Mutating a Minibinder Against Orotidine 5'-Phosphate Decarboxylase

Target, a bacterial orotidine 5'-phosphate decarboxylase: MRRLCVALDTHLEEALKLVELLKGYPLIYKIGYKLFVSHGVEVIRKVRDIDYSAELFLDLKLHDIPNTVRNGVLSATTLGVDYLTLHTLGGSEMIKRASEVKGNIKLLGVTLLTSHNEEYLNEMGISLSKEELVLRLAQIGLENGCDGLVCSAHEVAFLKEKLGNFIAVVPGIRPYKVEGDDQKRTALPEEAVERGADIIVVGRPILKAQEPRKVVEDILKRIDR

Starting binder, 63 residues: MRKRKAVEKTFRNAEGRKMRVKMRLPKDASREEIKAELKRAEEAFKGELSDELIKELEREALQ

This is the structural model for those sequences.
């Protein structure tokens, strides 16, 4: 079943009001640096108190020496989160050590960030193309225990063709196209699913909607088939 | 630390809206712990869980 993830990239009060409004829908909520740095584990508890069945995606993109990441993943298992990101740039040993202790958490590999463009690669002295590096990092992640990857709508079909099946988490999804949108970085819900997305991530189109329930219901229908 | 598991079902409520219940339990949960968690799930869904669905959740939790 394809899933909708709501990115709670806002302050706590607004995030909790949205969770209250959307409770009961089969949603994943993504908690990133803004909420987690400001409020810690309290965010997780409060979201779950409002929406008993909600799944939680802790998007910390862990990247450190292997033992440190392992300890972070162990700590995350005590929080009852369902998804956790780490950077595949950390390498095979880091990912393997994380995977050994993940329990029920689905580990999601992040390959390159949108800010990791060709200028960044040149600055870092990397001679691989962006596509070559993304593929290499994706392979490292999946081979060493990632359950899935965060990838763009542009990448997901290619990566699944090359690497087989994995949980594909696709950000940058908008319910409608806007003039001036970066066509490489955005997609409609149904387009992402057609390309192989398992989880689509939607932020501002839901956070800023006049009627968030209607937006969520529309998206859920479009990814259901 | 006790290993944990989840038991989940999807259903349509009276309005036809697709809903999802997900219970989280220790993997070795006792019958008493399972019944307590079922009660919390029933309270969270305010009567939207049918008796049949509750029995299915309980059955799977005992596995």
């Amino acid at each position: 079943m394809r899933r909708l993830c709501v990115a709670l990239d806002t302050h706590l009060e607004e995030a909790l009001k949205l969770v209250e409004l959307l409770k009961g829908y089969p949603l994943i909520y993504k908690i990133g640096y803004k909420l987690f740095v400001s409020h810690g584990v309290e965010v997780i508890r409060k979201v779950r108190d409002i929406d008993y069945s909600a799944e939680l995606f802790l998007d910390l993109k862990l990247h450190d020496i292997p033992n440190t990441v392992r300890n972070g993943v162990l700590s995350a298992t005590t929080l009852g989160v369902d998804y956790l990101t780490l950077h595949t740039l950390g390498g095979s040993e880091m990912i393997k050590r994380a995977s050994e202790v993940k329990g029920n958490i689905k580990l999601l590999g992040v390959t390159l960030l949108t800010s990791h463009n060709e200028e960044y690669l040149n600055e870092m002295g990397i001679s691989l193309s962006k596509e070559e590096l993304v593929l290499r990092l994706a392979q490292i992640g999946l081979e060493n225990g990632c359950d899935g990857l965060v990838c763009s709508a542009h990448e997901v079909a290619f990566l699944k063709e090359k690497l087989g099946n994995f949980i594909a988490v696709v950000p940058g999804i908008r319910p409608y196209k806007v003039e001036g949108d970066d066509q490489k970085r955005t997609a409609l819900p149904e387009e992402a699913v057609e390309r192989g997305a398992d989880i689509i991530v939607v932020g501002r189109p839901i956070l800023k909607a006049q009627e968030p329930r209607k937006v969520v219901e529309d998206i859920l229908k479009r990814i259901d088939r | 630390m006790r290993k944990r598991k989840a038991v989940e079902k999807t259903f349509r409520n009276a309005e036809g809206r697709k809903m999802r219940v997900k219970m989280r339990l220790p993997k070795d949960a006792s019958r008493e712990e399972i019944k307590a968690e079922l009660k919390r799930a029933e309270e969270a869904f305010k009567g939207e869980l049918s008796d049949e669905l509750i029995k299915e959740l309980e059955r799977e939790a005992l596995q």

The site consisted largely of two target loops, K23 to P26 and Y52 to A54, flanked by charged residues including R3, E55 and D82. The binder's second strand lay along these loops, and its first helix met target Y52. All structures and outcomes here were computed, and none was measured in a laboratory.

1. The first variant carried R20D. On the binder's second strand, R20 had packed against target R3, P26 and E55, forming a salt bridge with E55. Predicted affinity was compromised. The variant had no reliable bound position, probably because aspartate offered less packing surface and brought negative charge toward E55.

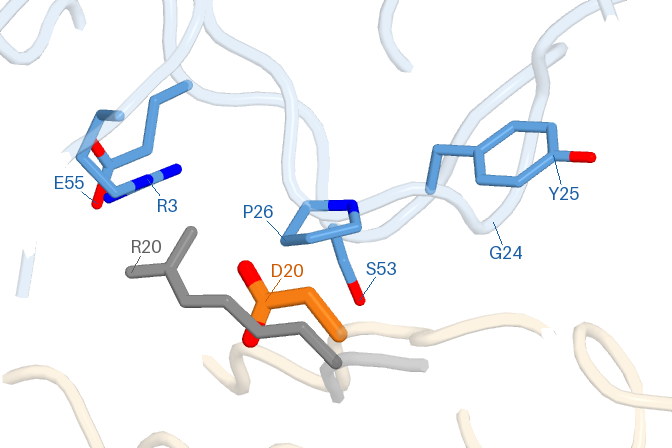
R20D near target R3, P26, S53 and E55, with the old side chain gray, the new one orange and target residues blue. Only one of the repeated predictions is pictured each time, with dashes for its possible hydrogen bonds; the discussion ignores those that don't recur across predictions.

2. R17K/M23F changed the same strand, where R17 had rested on target Y25 and M23 on target Y52. Relative to the best design so far, the variant was predicted to bind worse. Its placement was uncertain. Either the loss of arginine's flat guanidinium group or the stiffness of phenylalanine could have been responsible.

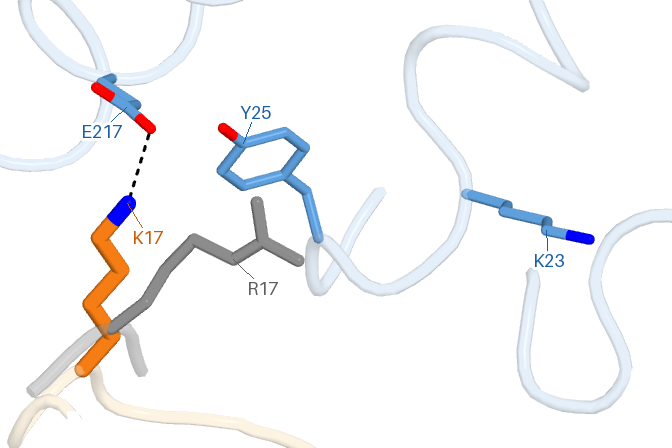
R17K near target K23, Y25 and E217.

3. M1F altered the binder's first residue, which had only grazed target T78. In the model, this made it bind about the same. Phenylalanine settled against T78, but a contact at a presumably mobile chain end seemed to add little.

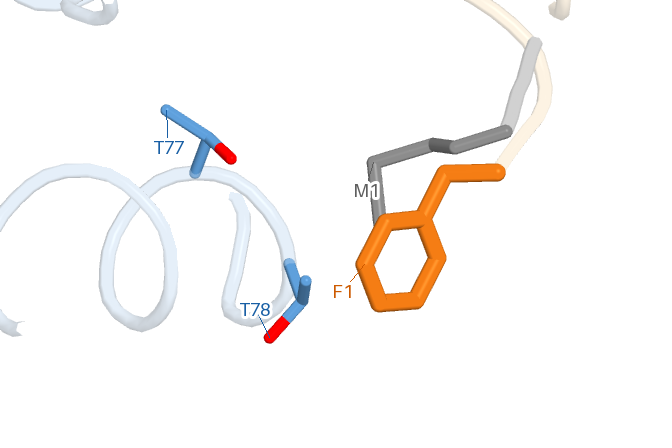
M1F near target T77 and T78.

4. R4E/R12F lay in the first strand, where R4 had hydrogen-bonded through its backbone to target N104 and R12 had brushed target D224. Predicted binding was about as strong as before, and neither mutation was kept. E4 preserved the backbone bond, which needs no particular side chain, and F12 found no lasting partner.

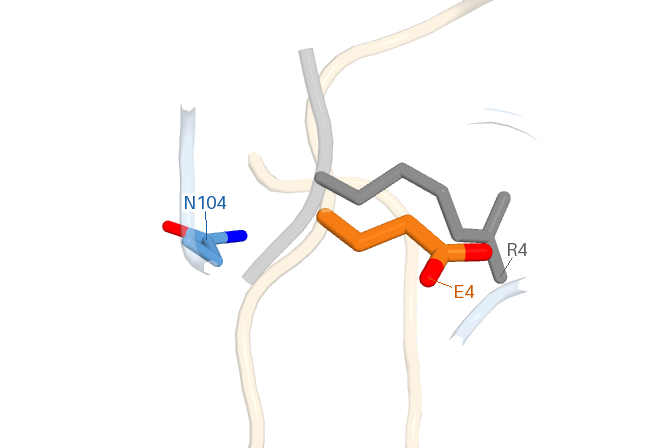
R4E near target N104.

5. A44E replaced an alanine in the first helix that had packed against target Y52. Predicted affinity fell sharply. No dependable complex emerged, suggesting that a larger, charged side chain could not be accommodated beside the ring.

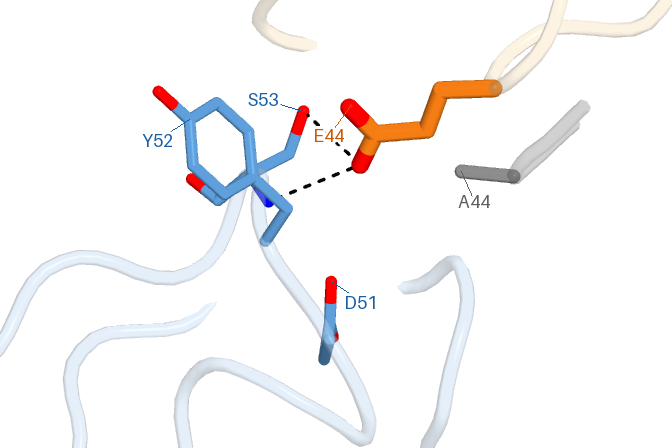
A44E near target D51, Y52 and S53.

6. R24A shortened a second-strand arginine that had hydrogen-bonded to the backbone of target Y52 and A54, paired with D82 and packed against R48. This variant was expected to bind far worse, and the model could not place it with confidence. A methyl group cannot make those polar bonds, which apparently outweighed any repulsion from target R48.

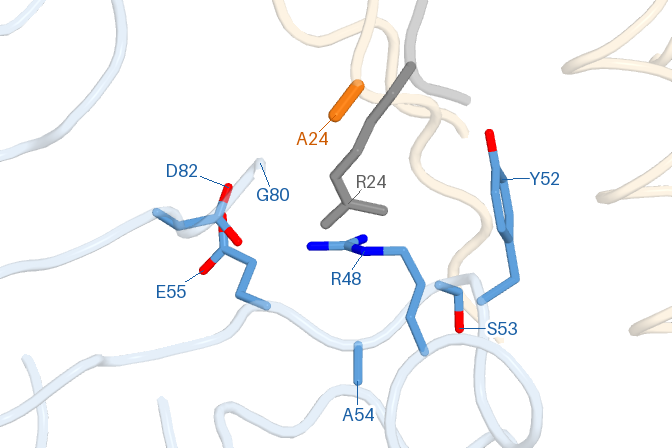
R24A near target R48, Y52, A54 and D82.

7. M23F/A41L enlarged a strand residue and a helix residue, both of which had touched target Y52. Together they made predicted binding much worse. The binding mode was unresolved. Crowding around the tyrosine was a plausible cause, though it could not be assigned to either mutation.

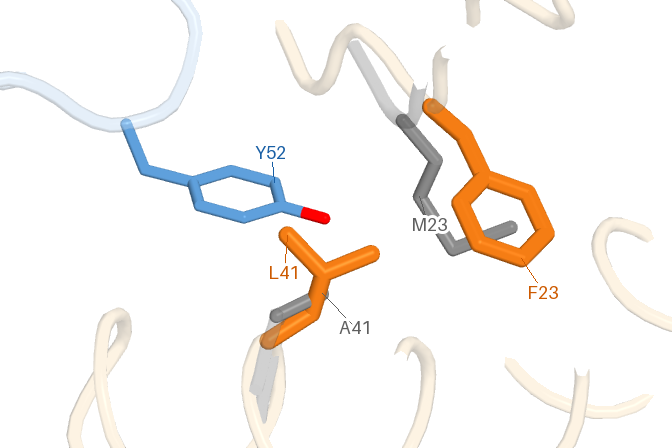
M23F/A41L near target Y52, with the variant laid onto the earlier design's pose.

8. R20W exchanged the arginine that had paired with target E55 while lying close to the like-charged target R3. Computed binding was much stronger, and this became the best design so far. Tryptophan packed against target R3, Y25, P26 and S53, and its backbone hydrogen-bonded to that of G24. A broad, neutral ring probably covered this patch well and relieved the repulsion, more than repaying the lost salt bridge.

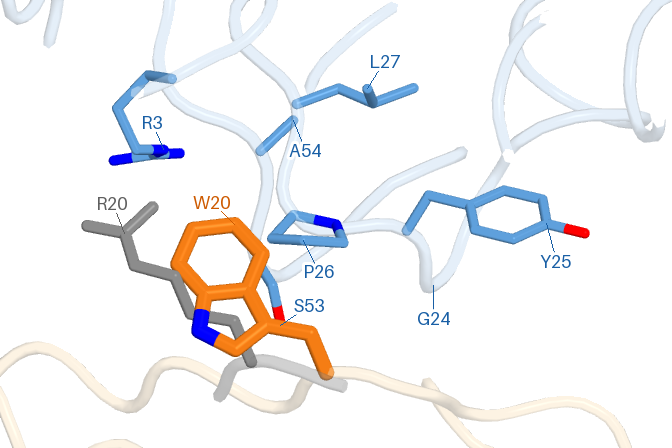
R20W near target R3, G24, Y25, P26 and S53.

9. K22R/A41L was built on R20W. Second-strand K22 had contacted target S53 and formed a salt bridge with E55, while A41 had touched target Y52. Predicted affinity was severely compromised. Both new residues kept those partners, although binder W20 lost its backbone bond to target S53. The contacts did not clearly explain so large a drop, but A41L had now appeared in two much poorer variants.

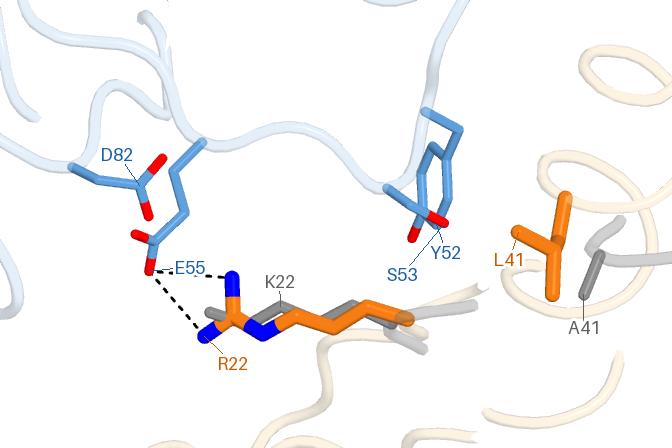
K22R/A41L near target Y52, S53, E55 and D82.

10. T10Y/K22R combined the same lysine replacement with a change at first-strand T10, which had lacked any steady target contact. The variant was predicted to bind better, and both mutations were carried forward. Y10 reached target M1 and P26, R22 paired with both E55 and D82, and binder E8 gained a salt bridge to target R3. Added packing and charge pairing could each have helped. The result also made A41L the likelier source of the preceding loss.

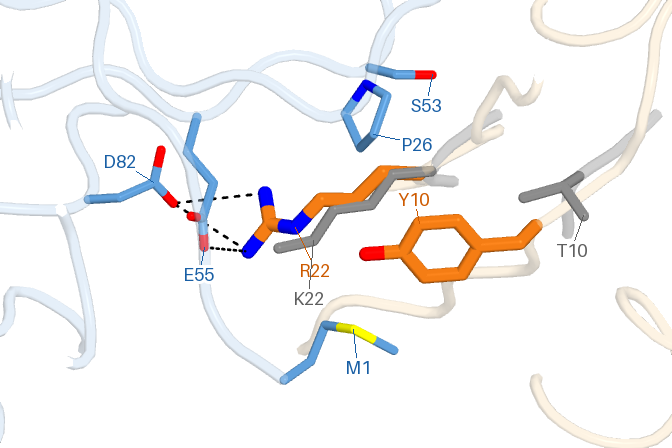
T10Y/K22R near target M1, P26, S53, E55 and D82.

11. E8D/E37K changed two glutamates: E8 had paired with target R3, and E37, in the first helix, had packed against and hydrogen-bonded to target Y52. The pair made modelled binding far worse. D8 had no stable contact, perhaps being too short to reach R3, and K37 retained only a backbone hydrogen bond to Y52. Either loss might have mattered.

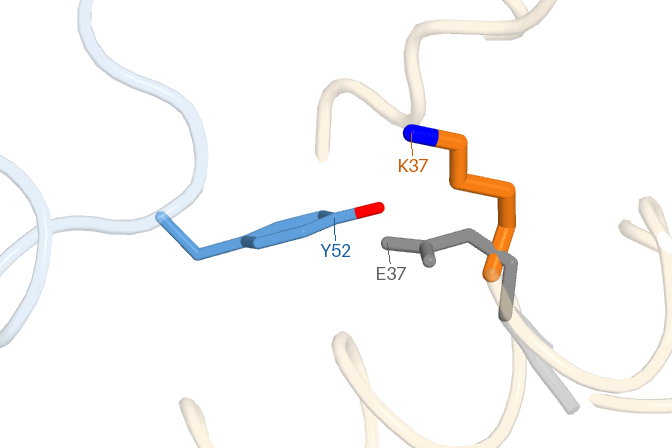
E37K near target Y52.

12. Y10I replaced the ring that had lain against target M1 and P26. Predicted binding was much weaker than in the best design so far. Isoleucine scarcely reached M1 and missed P26, while the binder's salt bridges to target E217 and D224 disappeared. Hydrophobicity alone seemed insufficient without tyrosine's reach and flat face.

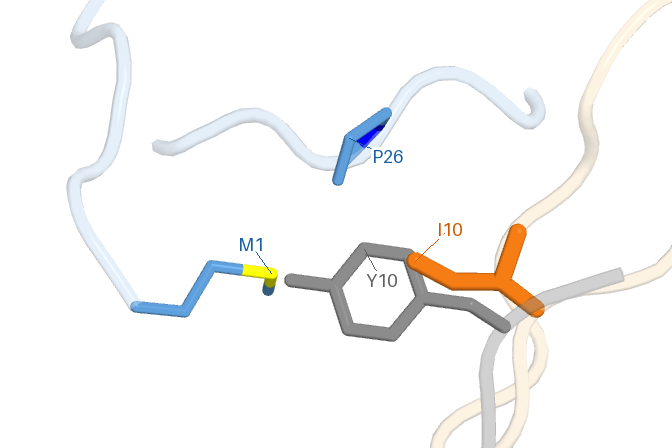
Y10I near target M1 and P26.

13. E37P substituted the helical glutamate that had hydrogen-bonded to target Y52. Computed affinity dropped steeply, and no convincing bound arrangement was found. Proline lacks the carboxylate and may also have distorted the helix.

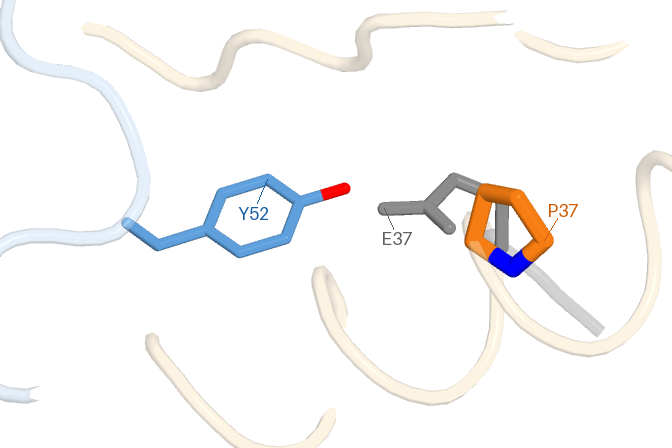
E37P near target Y52, with the variant laid onto the earlier design's pose.

14. F45Y added a hydroxyl to a first-helix ring that had only skimmed target G24, Y52 and S53. The variant was expected to bind better and became the best design so far. Y45 packed against Y52 and hydrogen-bonded to S53. The hydroxyl probably gave the ring a polar anchor with little extra bulk.

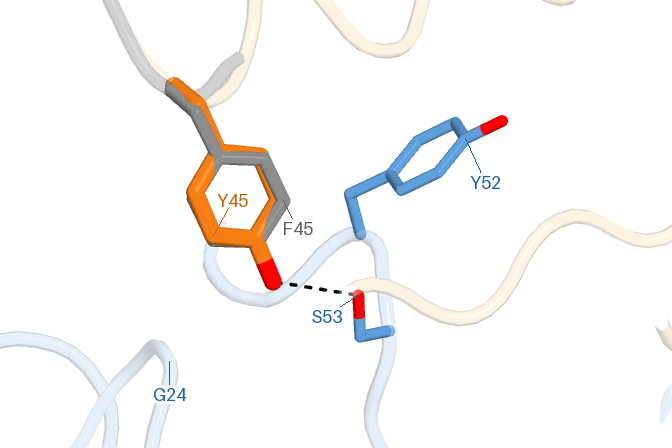
F45Y near target G24, Y52 and S53.

15. E8R reversed the charge of the residue that had paired with target R3. This made the binder's predicted binding worse. R8 found a salt bridge with target E55 but sat near the positive R3, and binder R24 lost its bonds to the backbone of target S53 and A54. The new pairing apparently did not offset those costs.

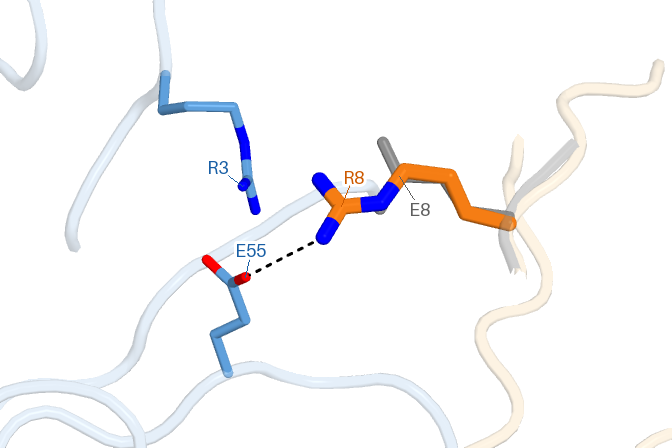
E8R near target R3 and E55.

16. E37F put an aromatic ring in place of the glutamate beside target Y52. Modelled binding was far weaker, with no trustworthy placement. Phenylalanine suits a helix better than proline does, so loss of the glutamate's hydrogen bond was the simplest explanation common to the mutations at this position.

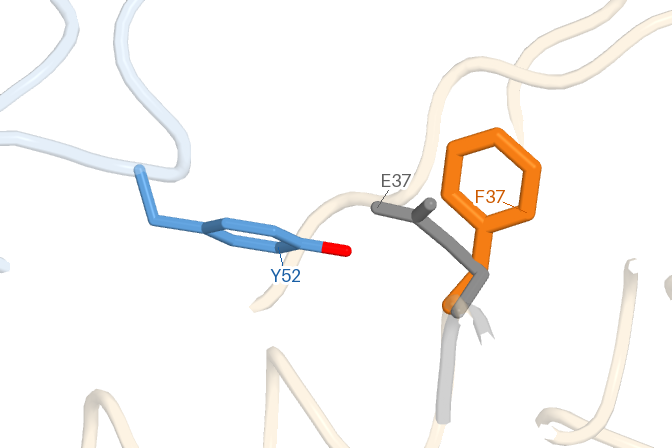
E37F near target Y52, with the variant laid onto the earlier design's pose.

17. W20R restored the starting residue where tryptophan had been covering target R3, P26, S53 and E55. Predicted affinity was greatly reduced. Arginine made hydrogen bonds and regained its salt bridge with E55, but it again lay near R3, and binder R22 lost its own pairing with E55. The two arginines may have competed for that carboxylate.

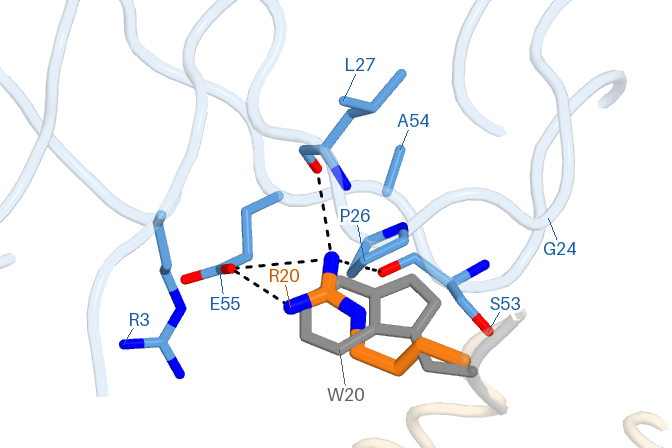
W20R near target R3, G24, P26, S53 and E55.

The best design overall was variant 14, carrying T10Y/R20W/K22R/F45Y. It had a confidently modelled interface and was predicted to bind far better than the starting design.

Final binder: MRKRKAVEKYFRNAEGRKMWVRMRLPKDASREEIKAELKRAEEAYKGELSDELIKELEREALQ

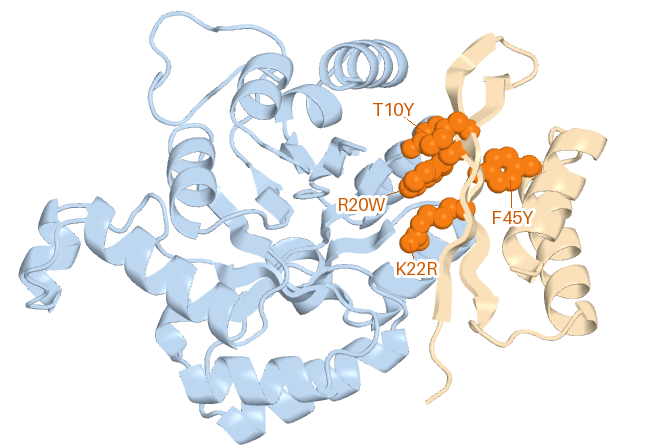
The whole final complex, with the target pale blue, the binder pale orange and the side chains that differ from the start as orange spheres.

Against this target, the predictions favored large aromatic side chains around target P26: tryptophan at binder position 20 and tyrosine at 10. Charged residues at 20 and isoleucine at 10 fared worse. Around target Y52 and S53, they favored glutamate at 37, tyrosine at 45 and alanine at 44, with arginine at 24 bonding to the loop's backbone. Alanine at 41 and methionine at 23 also appeared worth keeping, although their replacements were only tried in pairs.

Charge was best matched to its neighbors, with glutamate at binder position 8 facing target R3 and a basic residue at 22 facing target E55 and D82. Changes at binder positions 1, 4 and 12 made little difference. The predictions argued against crowding target Y52, removing its hydrogen-bond partners, or placing arginine at binder position 8 or 20, beside target R3.